# Design review: a minibinder against a Lachnospiraceae 4Fe-4S ferredoxin-type protein

The target was a 4Fe-4S ferredoxin-type domain-containing protein from Lachnospiraceae.

Target sequence, possibly a single domain: MPEKIKLDGCVNCRACEMACSLHHTGKFGYKYSSISIGLAGDGVGVCFKEPFTCDTCEGEGENNFQCVKYCYRAKDALRVFIAAQGKGISAV

Starting minibinder: SKKARKFLKALLQGRISEENAPKRLFFFLEENKKSITAEEFLKELKSVIEEEGEQSKKILISIFGAESAEEALEMVSNLAIAILSQNQ

Modelled complex:
Amino acid sequence: MPEKIKLDGCVNCRACEMACSLHHTGKFGYKYSSISIGLAGDGVGVCFKEPFTCDTCEGEGENNFQCVKYCYRAKDALRVFIAAQGKGISAV
Amino acid sequence: SKKARKFLKALLQGRISEENAPKRLFFFLEENKKSITAEEFLKELKSVIEEEGEQSKKILISIFGAESAEEALEMVSNLAIAILSQNQ
Repeated sequence: MPEKIKLDGCVNCRACEMACSLHHTGKFGYKYSSISIGLAGDGVGVCFKEPFTCDTCEGEGENNFQCVKYCYRAKDALRVFIAAQGKGISAV
Repeated sequence: SKKARKFLKALLQGRISEENAPKRLFFFLEENKKSITAEEFLKELKSVIEEEGEQSKKILISIFGAESAEEALEMVSNLAIAILSQNQ
């Protein structure tokens, strides 16, 4: 698991993981989420899992990242994280 | 609240398919984030679990992909607090 990046405002509700898993499989759970929420130093943060499986929420419409959509406490921070990593992702 | 109890009974009696339950839960919380507090929602959740018994715990575990009822309860609690507690 890569080192996680702290998300300002995150309260470890893991809604983003649930939304991502829902996108990939149609079901809740954390197993099929492309991202992982967990400890990042003395706070809570996010990383992309290995192997990389994020598809930029293909099929949900333009700029409709489900993880960001359902992140109620740290949405802006998560959006920045996804955008910073997404430049290489969108070519896949 | 009456709305929360009705929804939670449907969910925890297995009347919402496992496939649809996650989206229905997000929808319910978002639609009611200004009218239902996290405290009210969790109070009704606890009450419905007591009323429906062990089957409700199994359904909750399955919905959240949890390892135990206690973990599933923590997950739904954190979700409710994150979504609902922002509104007074």

All structures and binding outcomes here were computed predictions, and none was measured.

## Helices 2, 4 and 5 of the binder

The first mutant, p.Ser56Gly, was expected to leave binding as it was. Neither serine nor glycine at this helix 4 position made steady contact with the target. A backbone hydrogen bond appeared elsewhere, from binder Ile81 to target Arg73, without evident benefit, and the starting design remained the current lead.

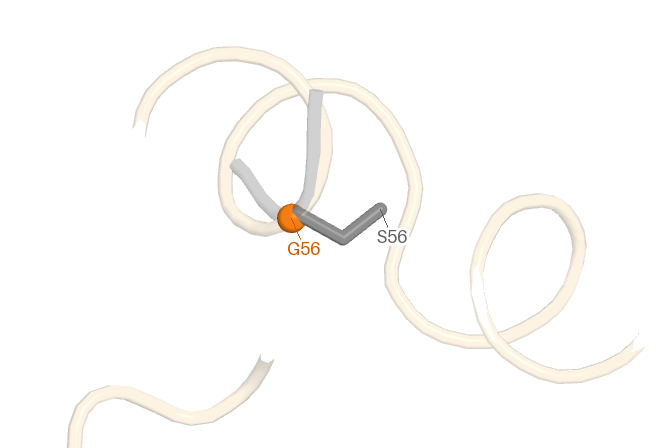
Close-up of p.Ser56Gly with the old binder laid onto the new pose, the old side chain gray and the new residue orange; target residues, blue in close-ups, are too distant to appear. The close-ups each come from a single predicted structure, whose polar contacts are dashed; a bond that most other predictions lack is treated as absent in the text.

The predicted binding call for p.Lys23Arg was no change. Lysine in helix 2 had rested against target Leu22, whereas arginine kept the positive charge but only grazed it. That contact seemed to matter little, and the change was not kept.

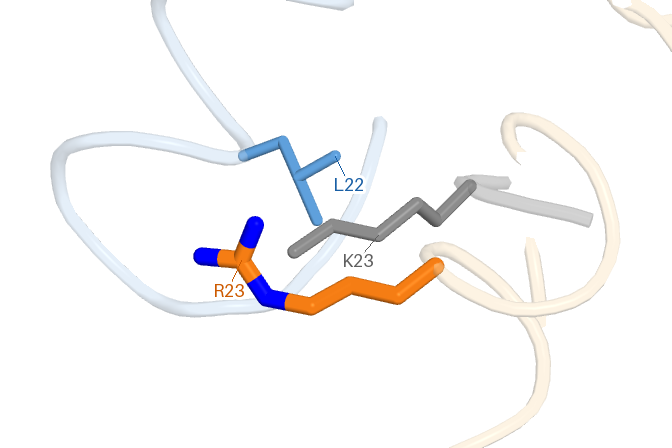
The p.Lys23Arg change beside target Leu22.

Modelled on the target, p.Ile83Val was a probable wash. Valine, one carbon shorter, still met target Tyr72 from helix 5. Binder Leu79 lost its contacts with target Ala15 and Met18, and binder Gln86 left target Arg73, at no apparent net cost. The current lead kept isoleucine.

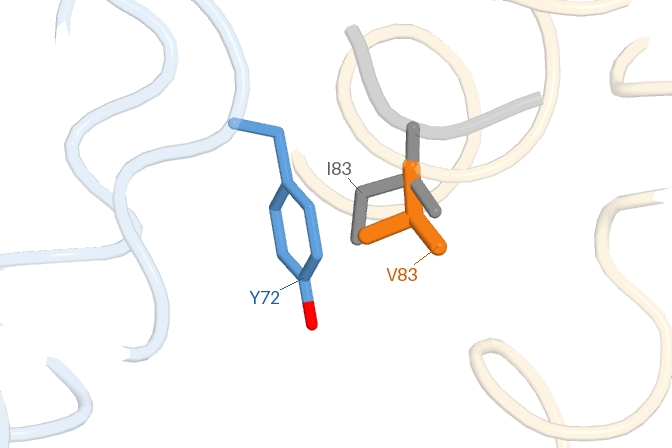
The p.Ile83Val change beside target Tyr72.

The p.Pro22Ala change had no appreciable effect on predicted binding. Proline in helix 2 had touched target Leu22 and Phe28, while alanine reached only Phe28, and binder Gln86 again left target Arg73. A small nonpolar side chain appeared sufficient against the aromatic ring, but proline stayed.

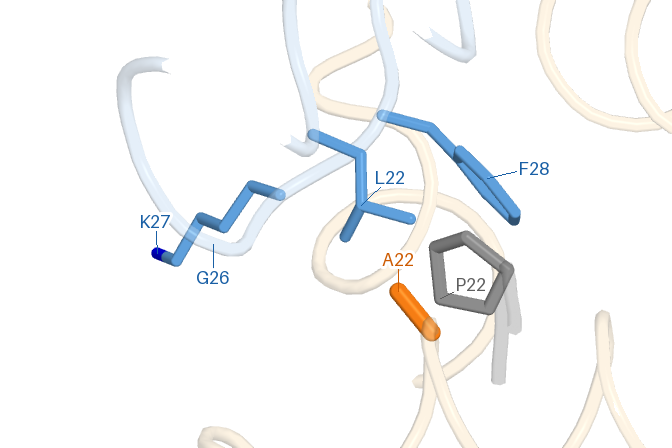
The p.Pro22Ala change with target Leu22, Gly26, Lys27 and Phe28.

With p.Pro22Tyr, the binder was predicted to hold the target far more loosely. No reliable bound arrangement emerged, so tyrosine's contacts could not be read. Its large ring plausibly did not fit where proline had met target Leu22 and Phe28, and the mutant was dropped.

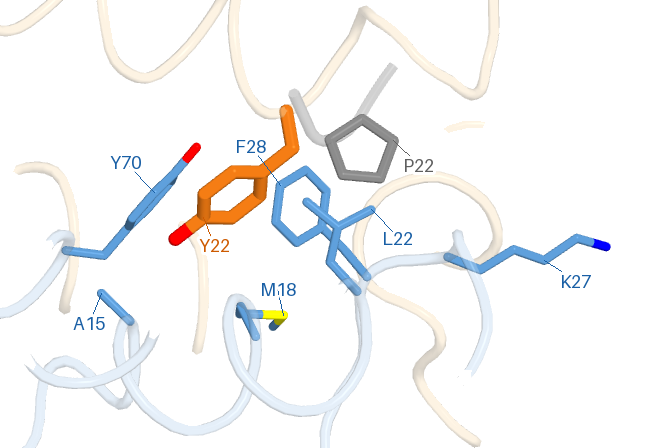
The p.Pro22Tyr change with target residues including Met18, Leu22, Phe28 and Tyr70.

The computed outcome of p.Pro22Ala together with p.Phe26Leu was no change in engagement. Alanine again touched only target Phe28. Binder Phe26 had lain against target Ala19, Phe28 and Tyr70, whereas leucine met target Leu22 and Tyr70. Binder Ile83 gained target Tyr70, while binder Leu79 and Gln86 lost target Ala15 and Arg73, respectively. Since alanine alone had also been neutral, the ring at binder position 26 appeared dispensable. Neither change was kept.

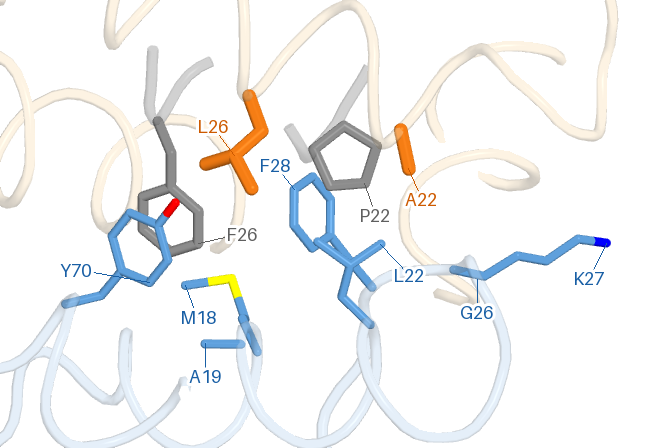
The p.Pro22Ala and p.Phe26Leu changes with target residues including Ala19, Leu22, Phe28 and Tyr70.

The p.Leu79Glu change was expected to weaken binding greatly. Leucine in helix 5 had covered target Ala15 and Met18, and the mutant could not be placed on the target with confidence. The likely cause was the cost of burying a carboxylate against nonpolar side chains that could not replace its bonds to water. Leucine was retained.

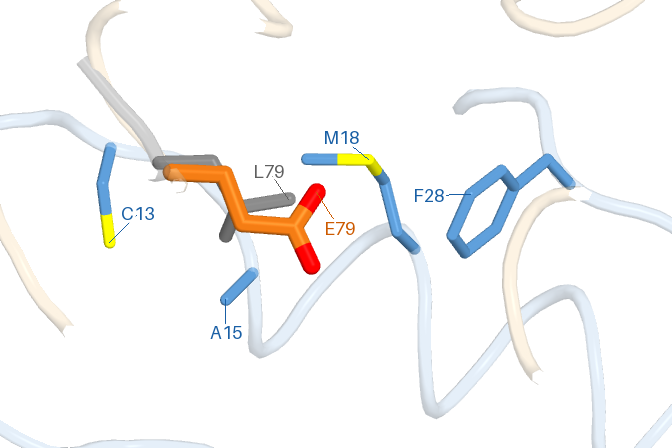
The p.Leu79Glu mutant laid onto the earlier pose, with target Cys13, Ala15, Met18 and Phe28.

## Around target Phe28 and Tyr70

The predicted binding call for p.Gly65Asn was a large gain. Glycine in this binder loop had made no steady contact, but asparagine formed a hydrogen bond to the backbone of target Phe28, and the binder shifted. Binder Glu30 traded its hydrogen bond to target Tyr72 for a hydrogen bond and packing with target Tyr70. Binder Pro22 and Lys23 both left target Leu22, and the proline picked up target Lys27. The new amide may have favored a better seating, so the gain need not have come from its bond alone. This mutant became the current lead.

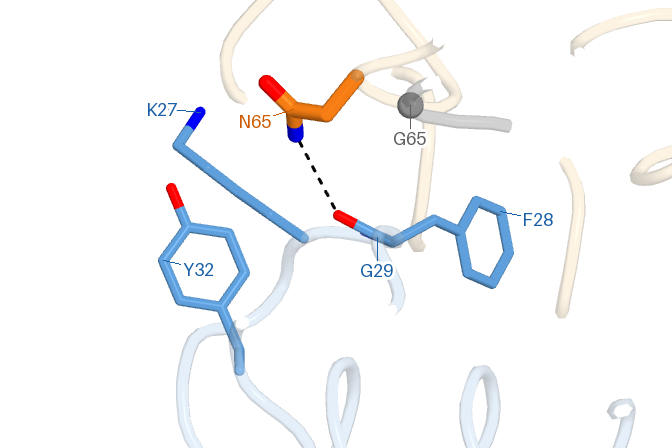
The p.Gly65Asn change with target Lys27, Phe28, Gly29 and Tyr32.

Modelled again on this background, p.Ile83Val was a probable improvement. Binder Ile83 now lay against target Tyr70, and valine did the same, so the contacts did not explain the gain. The shorter side chain, neutral earlier, may have suited the shifted pose better. Val83 joined Asn65 in the current lead.

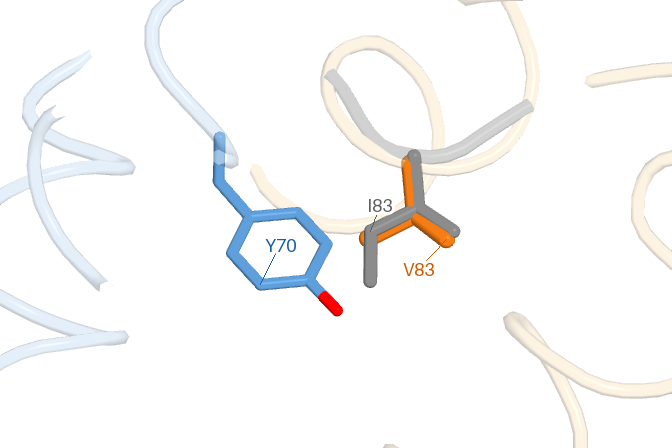
The p.Ile83Val change beside target Tyr70.

The p.Pro22Gln change sharply weakened predicted binding. Glutamine kept proline's contacts with target Lys27 and Phe28 and added target Leu22, but the binder moved. Binder Glu30 went from target Tyr70 back to Tyr72, and binder Ile63 came off target Phe28. A new salt bridge from binder Glu18 to target Lys27 and a backbone hydrogen bond between binder Phe64 and target Gly29 did not compensate. The longer side chain probably pushed the binder out of its better seating, and it was not kept.

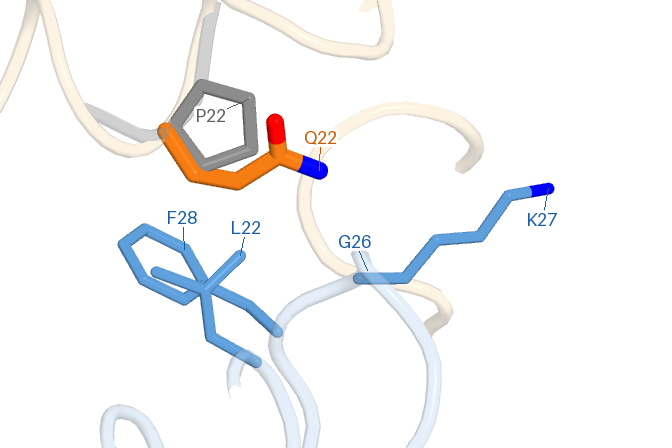
The p.Pro22Gln change, with the old binder laid onto the new pose, near target Leu22, Gly26, Lys27 and Phe28.

With p.Lys23Arg and p.Phe26Leu together, the binder was predicted to hold the target more tightly. Lysine had touched target Gly26, whereas arginine lay against target Leu22 and hydrogen-bonded to its backbone. Phenylalanine had contacted target Leu22, Phe28 and Tyr70, and leucine kept only Tyr70. Binder Phe64 gained a backbone hydrogen bond with target Gly29, binder Met75 met that same glycine, and binder Ser85 reached target Tyr72, while binder Leu79 lost target Met18.

The smaller leucine may have made room for arginine, but neither change was tried alone on this background, so the credit belonged to the pair. Both entered the current lead.

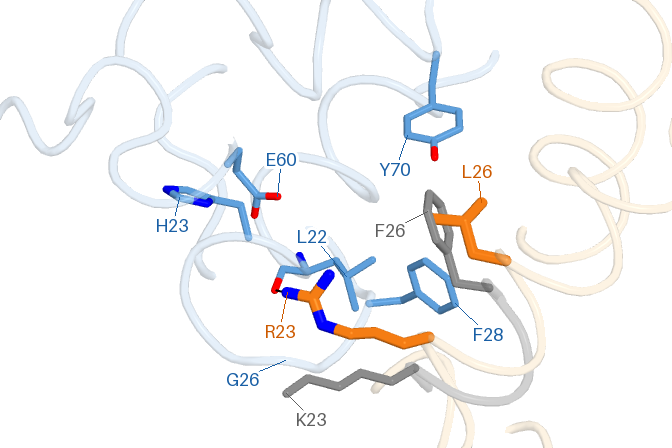
The p.Lys23Arg and p.Phe26Leu changes with target residues including Leu22, Gly26, Phe28 and Tyr70.

The computed outcome of p.Ile63Phe for engagement was a loss. Isoleucine in helix 4 had packed against target Phe28, which phenylalanine only brushed. Binder Leu26 gained target Leu22 and Phe28, but binder Pro22 lost target Lys27 and binder Glu30 lost its packing with target Tyr70. A flat ring apparently fitted less well than a branched aliphatic chain, and isoleucine stayed.

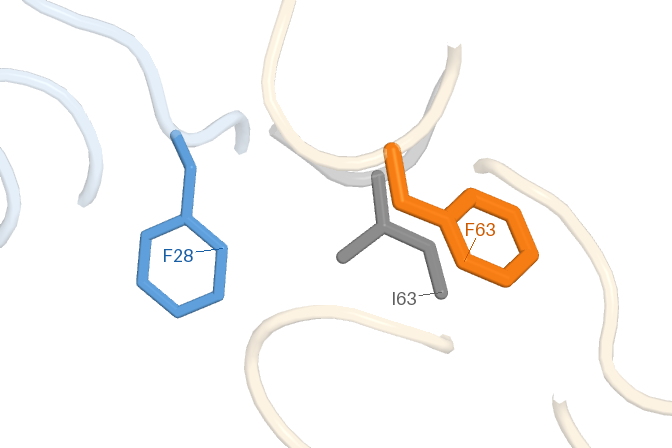
The p.Ile63Phe change beside target Phe28.

The p.Pro22Leu change was expected to weaken binding greatly. Leucine met target Met18 and Phe28 in place of Lys27 and Phe28, and the pose changed. Binder Ala21 gained target Phe28 and binder Leu79 regained target Ala15 and Met18. However, binder Arg23 lost its hydrogen bond to the target Leu22 backbone, and binder Glu30 came away from target Tyr70. Aromatic, polar and aliphatic replacements larger than proline had now all fared badly, suggesting a size limit. The current lead was unchanged.

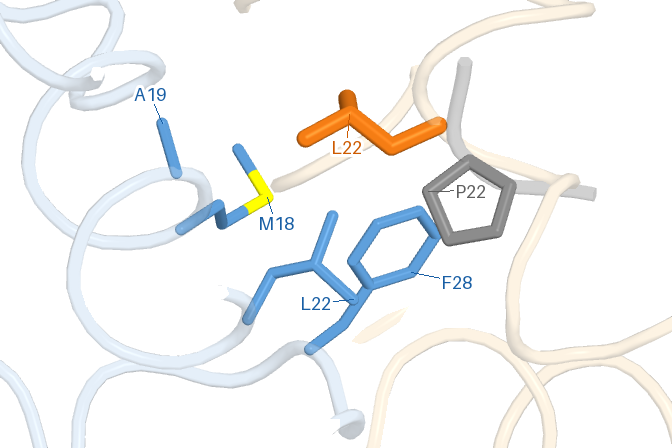
The p.Pro22Leu change, with the old binder laid onto the new pose, near target Met18, Ala19, Leu22 and Phe28.

## The binder's outer surface and the rim near target Lys27 and Tyr30

The predicted binding call for p.Glu71Ala was no change. Glutamate in helix 5 had only skimmed target Tyr30, and alanine made no steady contact, so there was probably little to lose. The change was not kept.

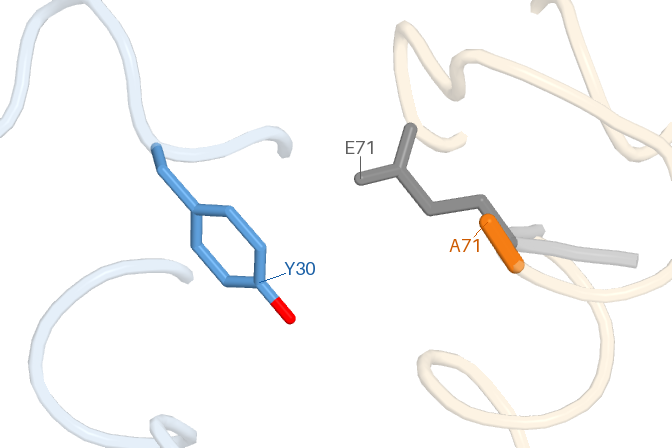
The p.Glu71Ala change beside target Tyr30.

Modelled on the target, p.Lys2Leu was a probable wash. Neither residue at this helix 1 position had a lasting contact with the target, which likely explained why removing the charge mattered so little. Lysine stayed.

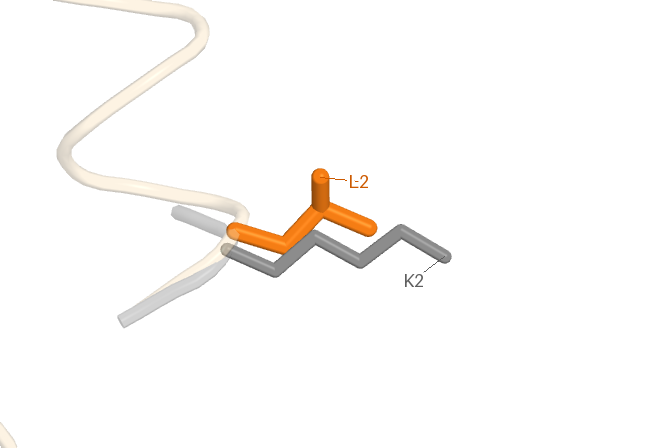
The p.Lys2Leu change, with no target residue near enough to be drawn.

Repeated on the current lead, p.Pro22Ala had no appreciable effect on predicted binding. Alanine preserved proline's contacts with target Lys27 and Phe28, supporting the inference that small size mattered more than proline's ring. It was not carried forward.

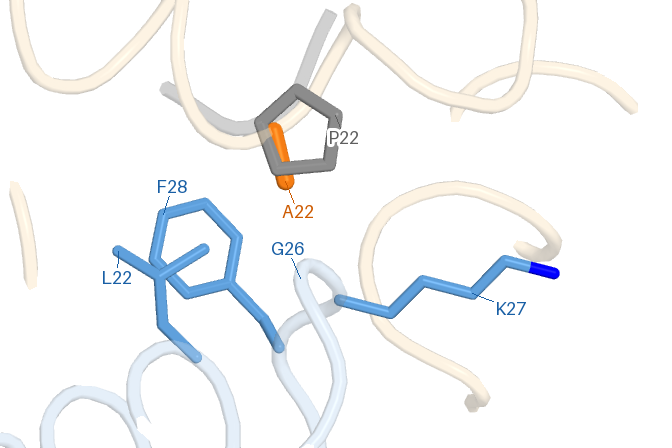
The p.Pro22Ala change with target Leu22, Gly26, Lys27 and Phe28.

With p.Ser62Asp, the binder was predicted to hold the target much as the current lead did. Serine in helix 4 had made no steady contact, while aspartate formed a salt bridge with target Lys27. The cost of drawing both charges away from water may have offset their attraction. Serine was retained.

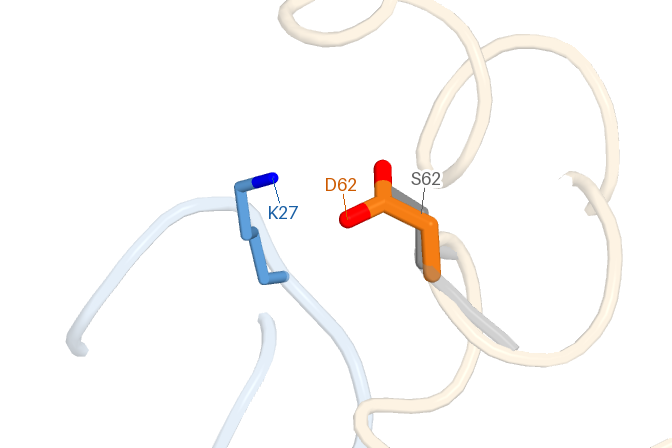
The p.Ser62Asp change beside target Lys27.

## The whole interface

The best design carried p.Lys23Arg, p.Phe26Leu, p.Gly65Asn and p.Ile83Val. It was predicted to bind far better than the starting design, with a confidently modelled interface.

Final sequence: SKKARKFLKALLQGRISEENAPRRLLFFLEENKKSITAEEFLKELKSVIEEEGEQSKKILISIFNAESAEEALEMVSNLAIAVLSQNQ

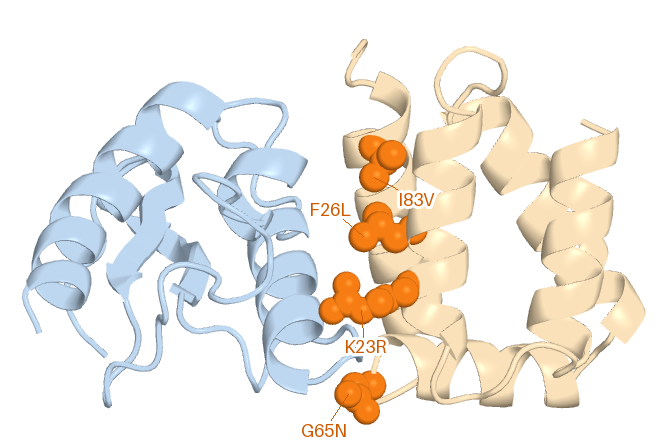
The final complex, with the target pale blue, the binder pale orange and side chains that differ from the start as orange spheres.

The predictions favored nonpolar cover for target Phe28, supplied by binder Pro22, Ile63, Phe64 and Leu79, with binder Phe64 and Met75 against target Met18. Target Tyr70 was best served by aliphatic Leu26 and Val83 on the binder, alongside binder Glu30, which hydrogen-bonded to it and formed a salt bridge with target Lys69. Binder Ile81, Ala82, Ser85 and Gln86 lay against target Tyr72, though none of these was varied.

They also favored hydrogen bonds to the target's backbone: binder Arg23 to target Leu22, binder Phe64 to target Gly29 and binder Asn78 to target Cys13. Asparagine at binder position 65 gave the largest predicted gain, although its bond to target Phe28 was not among the final design's contacts.

On the binder, the predictions argued against side chains larger than proline at position 22, a negative charge at 79 and phenylalanine at 63. Peripheral changes brought no predicted benefit, even with an added salt bridge. Changes that had been neutral at binder positions 23, 26 and 83 were favored after the pose shifted, the first two as a pair, which made such changes worth retesting whenever the binder moved.